The target is an HK97 gp10 family phage protein from Nocardioidaceae.

Target sequence: MRIRVIHSIDELVRDLNRIPVLASRDARDAVRHGAMTGNLIAKEHARGKSGRHGKHYPRSFTWDRPAQSLFGGAGWSADYGPLPGRRQGGMSFEEGSRNQPAHGDLEASRTPAIGVVAQDVRRAMDDWFWPGRG

Starting minibinder sequence: MKLIDELLELLAEEFRPSAERIKFEPVNPRSGMDDPDSGRVTFSNDEPIRAITRIAERLIEREREREKKR

Predicted starting complex, target first:
């Protein structure tokens, strides 16, 4: 029975050491999903806001692959929204201009994008701390 | 086993998604202009990961010291 206590500590350390790797991978996937969802919502919102002068703007929306933070940490980030190289993608529809009311498409996507990341991380945590044990 | 489960629950709370770990920012990385043209979604879990690493290292260190004292 004393041997089992030693195996329990080694097993715990092994489980703890795998969490950083799984957490980093799953964080990347959650951020990707958040950016994809945010982009979809912002794009659909732009379709509702765009008139004749902005008819191509919604098609300029895209999302980028996640990147790790340049200034440290195990953080991930991903950008989404209108791409300047696409037709109308460089125009100031989000905040508007002198003759164009603000769309607010990216802002409208804020809460759902954050929510997707939060939901994905919560689901992944079960696998980080209680992997296949029950 | 109960103590281990309690430890895991406390550690999992450190990873719980929160406003401090999940951010949305209007950014302009694509054009370099003043007006934001993108949304940036960020998630950071580096602090909880460092804490787990320190706990694992301490557990290993304590076990090695016990073996030397036998």
């Amino acid at each position: 029975m004393r041997i089992r206590v030693i195996h329990s500590i080694d097993e715990l350390v092994r489980d703890l050491n795998r969490i950083p790797v799984l957490a980093s991978r799953d964080a990347r996937d959650a951020v990707r999903h958040g950016a994809m969802t945010g982009n979809l919502i912002a794009k659909e919102h732009a379709r509702g806001k765009s008139g004749r002068h902005g008819k191509h703007y919604p098609r300029s929306f895209t999302w980028d692959r996640p990147a790790q933070s340049l200034f440290g940490g195990a953080g991930w980030s991903a950008d989404y929204g209108p791409l300047p190289g696409r037709r109308q993608g460089g125009m100031s529809f989000e905040e508007g201009s002198r003759n164009q009311p603000a769309h607010g498409d990216l802002e409208a996507s804020r809460t759902p994008a954050i929510g997707v990341v939060a939901q994905d991380v919560r689901r992944a945590m079960d696998d980080w701390f209680w992997p296949g044990r029950g | 086993m109960k103590l281990i489960d309690e430890l895991l629950e406390l550690l999992a709370e450190e990873f719980r998604p929160s406003a401090e770990r999940i951010k949305f920012e209007p950014v302009n990385p694509r054009s370099g202009m003043d007006d934001p043209d993108s949304g940036r979604v960020t998630f950071s879990n580096d602090e909880p990961i460092r804490a787990i690493t320190r706990i694992a290292e301490r557990l290993i260190e304590r076990e090695r010291e016990r073996e030397k004292k036998r």

Every structure below, and every effect judged from it, is computed rather than measured.

## Design 1: L8W/V41W

L8W/V41W is predicted to make the binder far weaker than the starting sequence. Before the edits, binder Leu8 in helix 1 rests against target Trp130. Binder Val41 in strand 2 pairs its backbone with target Ala78 and touches Tyr80. The variant cannot be placed reliably on the target, so there are no new contacts to read. Tryptophan may be too bulky at either site or both. The starting sequence remains the parent sequence, on which the next edit is made.

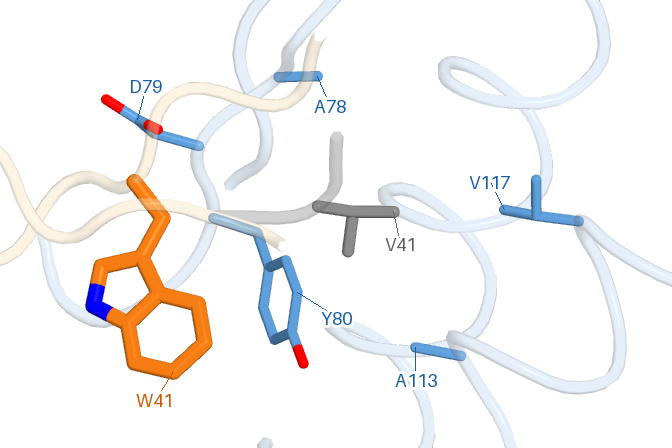
V41W laid onto the parent's pose near target Ala78, Tyr80 and Val117, with the old side chain gray, the new one orange and target residues blue. Only one of the repeated predictions is pictured each time, with dashes for its possible hydrogen bonds; only those that persist from model to model count as bonds in the text.

## Design 2: I60R

Assessed for binding, the I60R variant is predicted to hold the target more strongly than the parent sequence. Binder Ile60 in helix 2 sits against target Val13, which the arginine only grazes, so the local contact does not explain the gain. Elsewhere, binder Asn45 picks up a contact with target Ala23 and a backbone hydrogen bond with Ala74, which may contribute. I60R is carried forward.

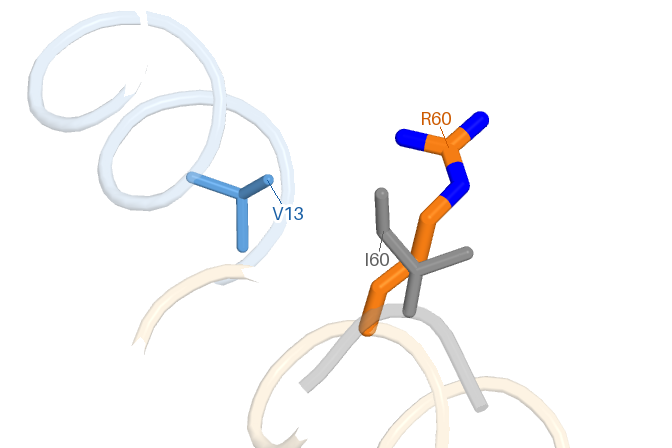
I60R beside target Val13.

## Design 3: A12L/R40Q

Following A12L/R40Q, the binder is expected to bind much less tightly. In the parent, binder Ala12 fits against target Phe129 and Trp130, while binder Arg40 lies over target Ser77 and forms a salt bridge with Asp79. No dependable arrangement emerges for the variant. Leucine could crowd the aromatic pair, and neutral glutamine cannot keep the salt bridge, but the two effects cannot be separated. Neither edit is kept.

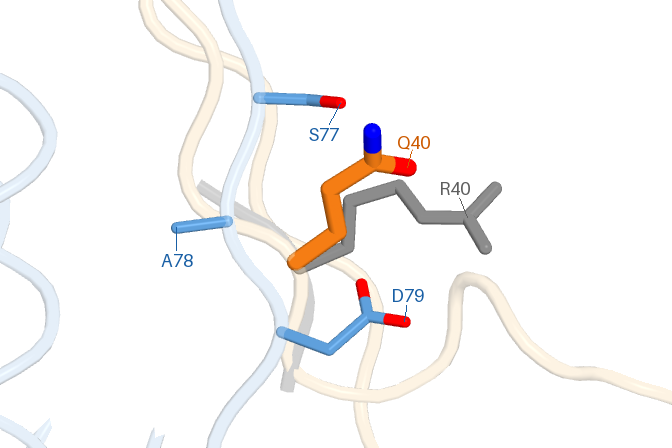
R40Q with target Ser77, Ala78 and Asp79.

## Design 4: A19L/N45Y

For A19L/N45Y, the prediction is improved binding relative to the parent sequence. Binder Ala19 has no stable partner, whereas leucine reaches target Val121 and Arg122. In the loop after strand 2, binder Tyr45 loses asparagine's hydrogen bond to the backbone of target Ala23. It still touches that residue, keeps the backbone pairing with Ala74, and also covers Ala27 and Gly75.

Both larger side chains plausibly bury more nonpolar surface, though neither can be credited alone. Helix 1 also gains a hydrogen bond from binder Asp5 to target Trp130. Both edits join I60R in the parent sequence.

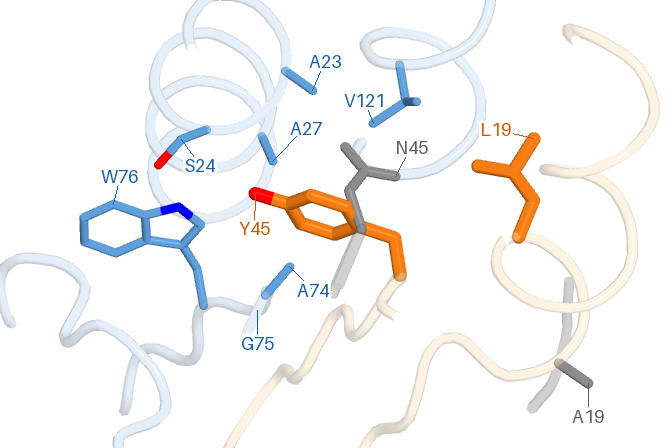
A19L/N45Y with target Ala23, Ala27, Ala74, Gly75 and Val121.

## Design 5: E47I

E47I is predicted to leave the binder far less able to bind than the parent sequence. Binder Glu47 in helix 2 makes no lasting contact, while isoleucine meets target Ala23, Ala74 and Trp128. However, the binder shifts: its Asp5 and Glu9 lose target Trp130, and its Ala12 loses Phe129. The new hydrophobic group may favor a different placement at the expense of helix 1. The edit is dropped.

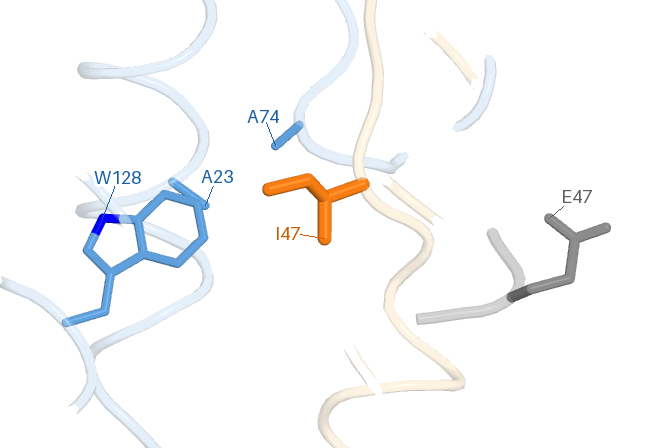
E47I near target Ala23, Ala74 and Trp128, with the parent laid onto the variant's pose.

## Design 6: R70Q

In modelled binding, the R70Q variant is about as strong as the parent sequence. Neither arginine nor glutamine at the binder's C terminus engages the target steadily, which probably explains why the charge matters little. The parent keeps Arg70.

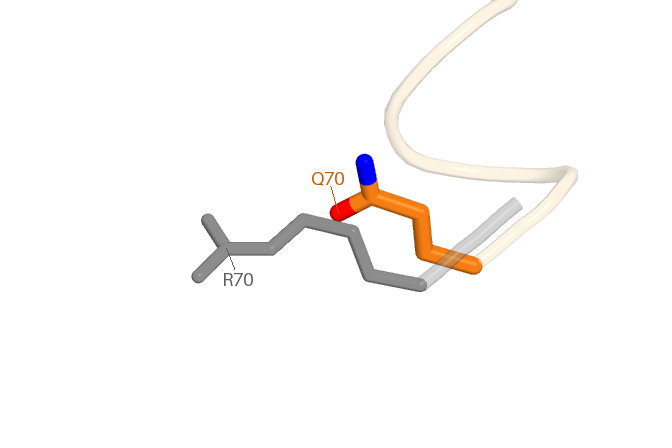
R70Q, with no target residue near enough to draw.

## Design 7: D5F

After D5F, the binder is expected to hold the target far less tightly. Binder Asp5 hydrogen-bonds to target Trp130, and the variant has no trustworthy placement. Phenylalanine removes the side chain's hydrogen-bond acceptors and adds bulk, either of which could unsettle helix 1. An aromatic neighbor on the target does not necessarily call for an aromatic partner. Asp5 stays.

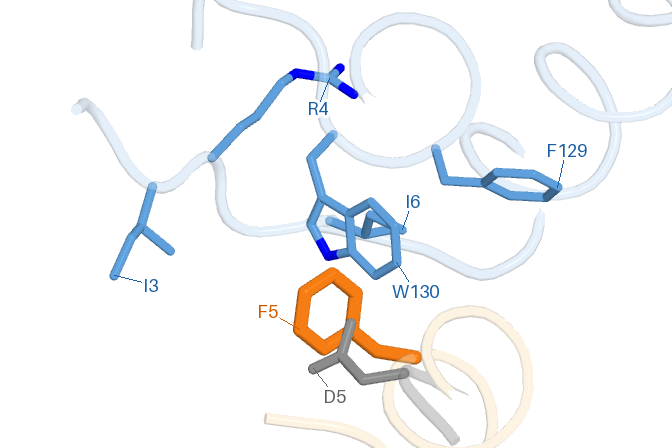
D5F among target Ile3, Arg4, Ile6, Phe129 and Trp130.

## Design 8: R16N/F43L

For R16N/F43L, the computed result is weaker binding than the parent sequence. Binder Arg16 has no consistent contact, and asparagine only brushes target Arg122 and Met125. Binder Phe43 in strand 2 reaches target Ala27, Val117 and Val121 while pairing its backbone with Trp76. Leucine keeps all of these except Val121. Poorer filling of this hydrophobic site is a plausible cause, although this pair does not isolate it. Both edits are discarded.

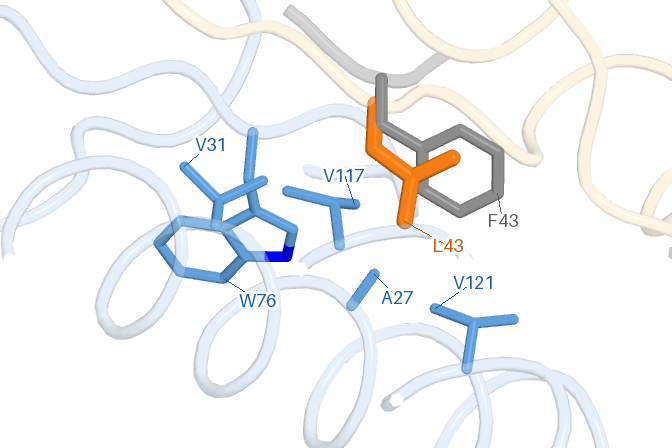
F43L with target Ala27, Val31, Trp76, Val117 and Val121.

## Design 9: I49L/A56K

I49L/A56K is predicted to render the binder much weaker than the parent sequence. Binder position 49 touches target Pro20 with either side chain. Binder Lys56 retains alanine's contact with target Leu16 and adds a hydrogen bond to Asn17, while binder Leu11 loses Leu16. These modest changes do not explain so large a drop. A charge beside a hydrophobic patch could be costly, as could the altered branching at position 49. Neither edit is retained.

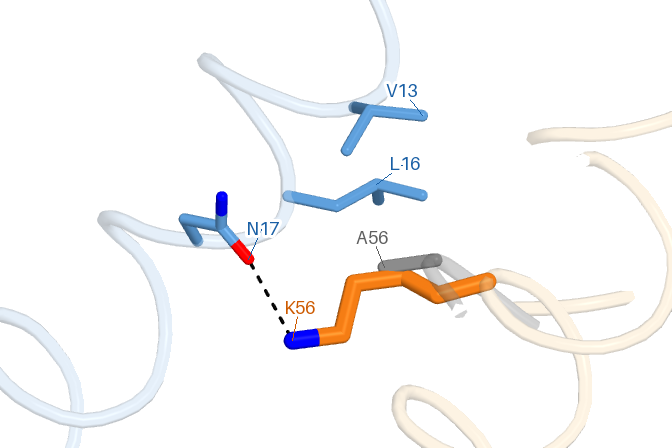
A56K beside target Val13, Leu16 and Asn17.

## Design 10: F43L

Assessed alone, F43L gives a variant predicted to bind less strongly than the parent sequence. Binder Leu43 again preserves the backbone bond to target Trp76 and the contacts with Ala27 and Val117, but falls short of Val121. This edit is therefore enough for a loss like that in design 8, probably because the larger ring spans the site better. Phe43 stays.

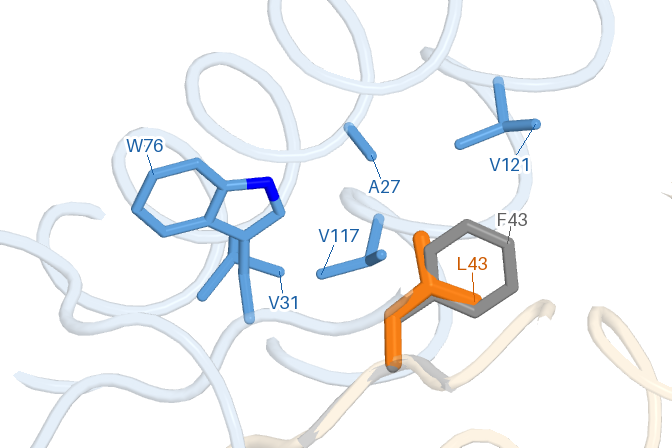
F43L amid target Ala27, Val31, Trp76, Val117 and Val121.

## Design 11: I4A/T42R

Following I4A/T42R, binding is expected to be far looser. Shortening binder Ile4 removes its contact with target Ile6. Binder Arg42 keeps threonine's contact with target Ser77 and adds a salt bridge to Asp79, already the partner of binder Arg40 in the parent. The binder moves, and its Asp5, Leu8 and Glu9 lose contacts with target Phe129 or Trp130, which binder Leu7 now meets. Either edit could drive the movement, and both are set aside.

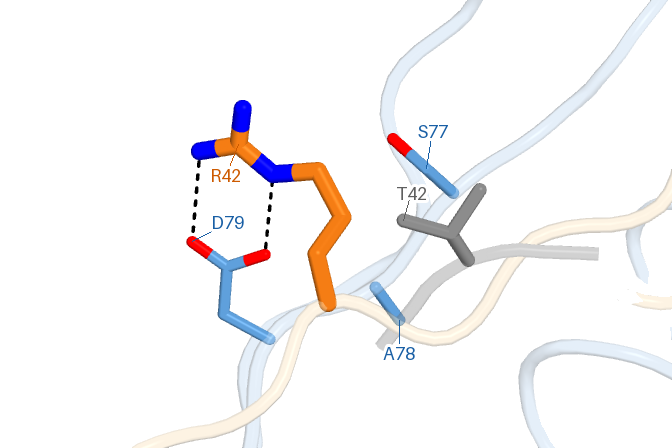
T42R near target Ser77, Ala78 and Asp79, with the parent laid onto the variant's pose.

## Design 12: T42R/F43L

For T42R/F43L, the prediction is greatly weakened binding relative to the parent sequence. Binder Arg42 again bridges to target Asp79, and the binder again moves. Its Leu43 now pairs with the backbone of target Ala78 instead of Trp76 and sits against Gly34, Ala113 and Val117. Helix 1 loses contacts with target Ile6 and Trp130.

F43L alone costs less and preserves the strand pairing. This suggests that Arg42, at least alongside Leu43, pulls the strand out of register despite its attractive salt bridge. The parent is unchanged.

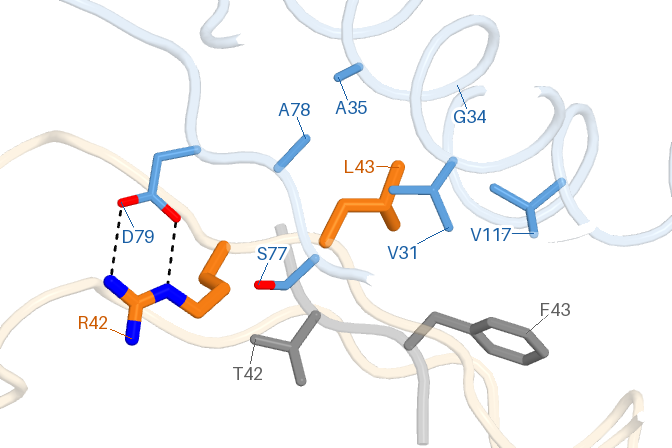
T42R/F43L near target Gly34, Ser77, Ala78, Asp79 and Val117, with the parent laid onto the variant's pose.

## Design 13: F15Y/F24Y

F15Y/F24Y is predicted to make the binder far weaker than the parent sequence. Binder Phe15 nestles against target Met125, Trp128 and Phe129, and binder Phe24 against target Tyr80, Leu106, Arg110 and Ile114. The variant yields no reliable complex. Each edit adds only a hydroxyl, but a buried hydroxyl needs room and a hydrogen-bond partner, which one or both sites may lack. Both phenylalanines stay.

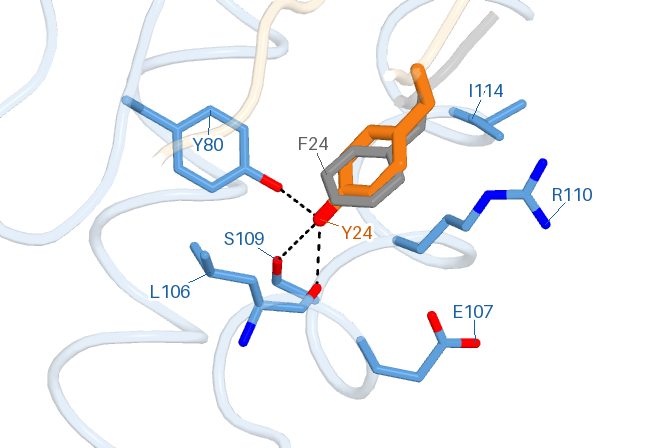
F24Y with target Tyr80, Leu106, Arg110 and Ile114.

## Design 14: E63K

In computed binding, the E63K variant roughly matches the parent sequence. Binder Lys63 keeps glutamate's contact with target Ile9 and forms a salt bridge with Asp10. Binder Glu67 also no longer sits close to that like charge. The contacts alone would suggest a gain, but salt bridges often contribute little where water competes, which may apply here. The edit is not adopted.

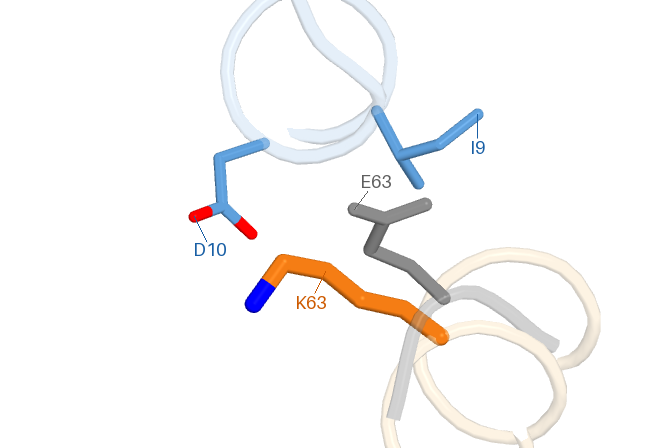
E63K beside target Ile9 and Asp10.

## Design 15: L19H

With L19H, the binder is expected to bind less tightly. Binder Leu19 leans on target Val121 and Arg122, whereas the more polar histidine finds no steady partner. Alanine also lacks these contacts, so the site seems to suit a nonpolar side chain with enough reach. Leu19 is retained.

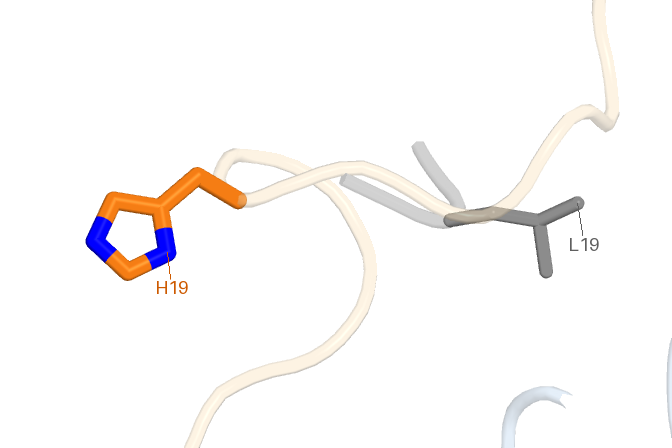
L19H, with the parent laid onto the variant's pose and no target residue near enough to draw.

## Design 16: F15R

For F15R, modelled binding is sharply reduced relative to the parent sequence. Binder Phe15 contacts target Met125, Trp128 and Phe129, and with arginine the binder's position becomes uncertain. A flexible, charged side chain is probably a poor substitute for a ring in this hydrophobic cluster. This agrees with design 13, without showing that F15Y causes that loss. Phe15 stays.

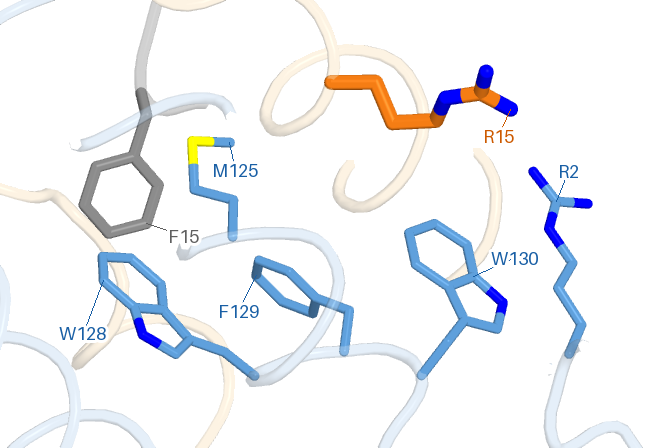
F15R laid onto the parent's pose near target Met125, Trp128, Phe129 and Trp130.

## Design 17: D46L

D46L is predicted to leave the binder about as strong as the parent sequence. Binder Asp46 touches target Gly73 and Ala74 and hydrogen-bonds to the Ala74 backbone. Leucine keeps only the packing against Ala74. The lost contacts may be worth little, or nonpolar contact may offset them. The parent keeps Asp46.

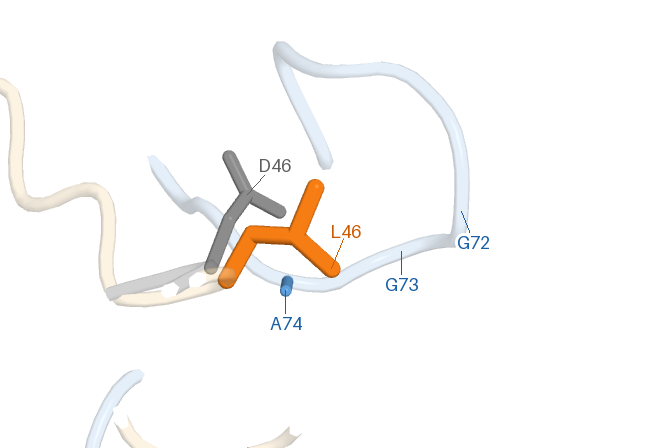
D46L beside target Gly72, Gly73 and Ala74.

## What the target wants

The best design overall is design 4, carrying A19L/N45Y/I60R, and it is predicted to bind far better than the starting sequence.

Final sequence: MKLIDELLELLAEEFRPSLERIKFEPVNPRSGMDDPDSGRVTFSYDEPIRAITRIAERLREREREREKKR

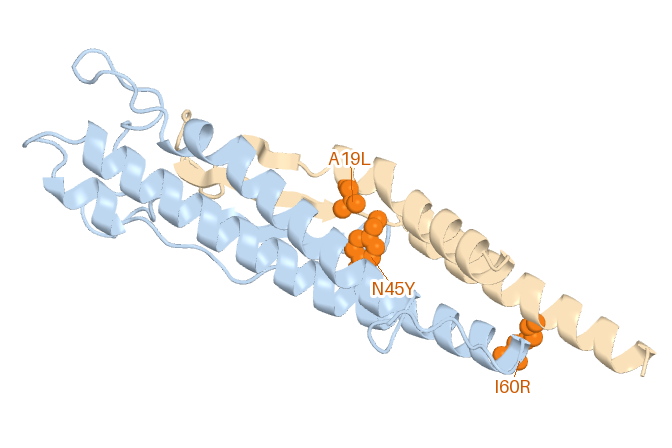
The final complex, with the target pale blue, the binder pale orange and the A19L/N45Y/I60R side chains as orange spheres.

The predictions favor a binder whose strand 2 pairs with the target's strand, joining binder Gly39, Val41 and Phe43 to target Tyr80, Ala78 and Trp76. Around this pairing they favor hydrophobic side chains that fit closely. Single edits support phenylalanine at binder positions 15 and 43 and leucine at 19. Binder Phe24 and Tyr45 also make broad aromatic contacts, though they are tested only in paired edits. Helix 1 does best seated against target Phe129 and Trp130, using binder Leu8, a small Ala12 and the hydrogen-bonding Asp5. Arginine is preferred to isoleucine at binder position 60, for reasons the contacts leave unclear.

The predictions disfavor arginine at binder position 15, histidine at 19, a smaller side chain at 43 and phenylalanine at 5. They also disfavor new contacts that come with a displaced binder, as with Ile47 and probably Arg42. The edits tried at binder positions 46, 63 and 70 make little difference. Added contacts appear most useful when they preserve both the strand pairing and the seating of helix 1.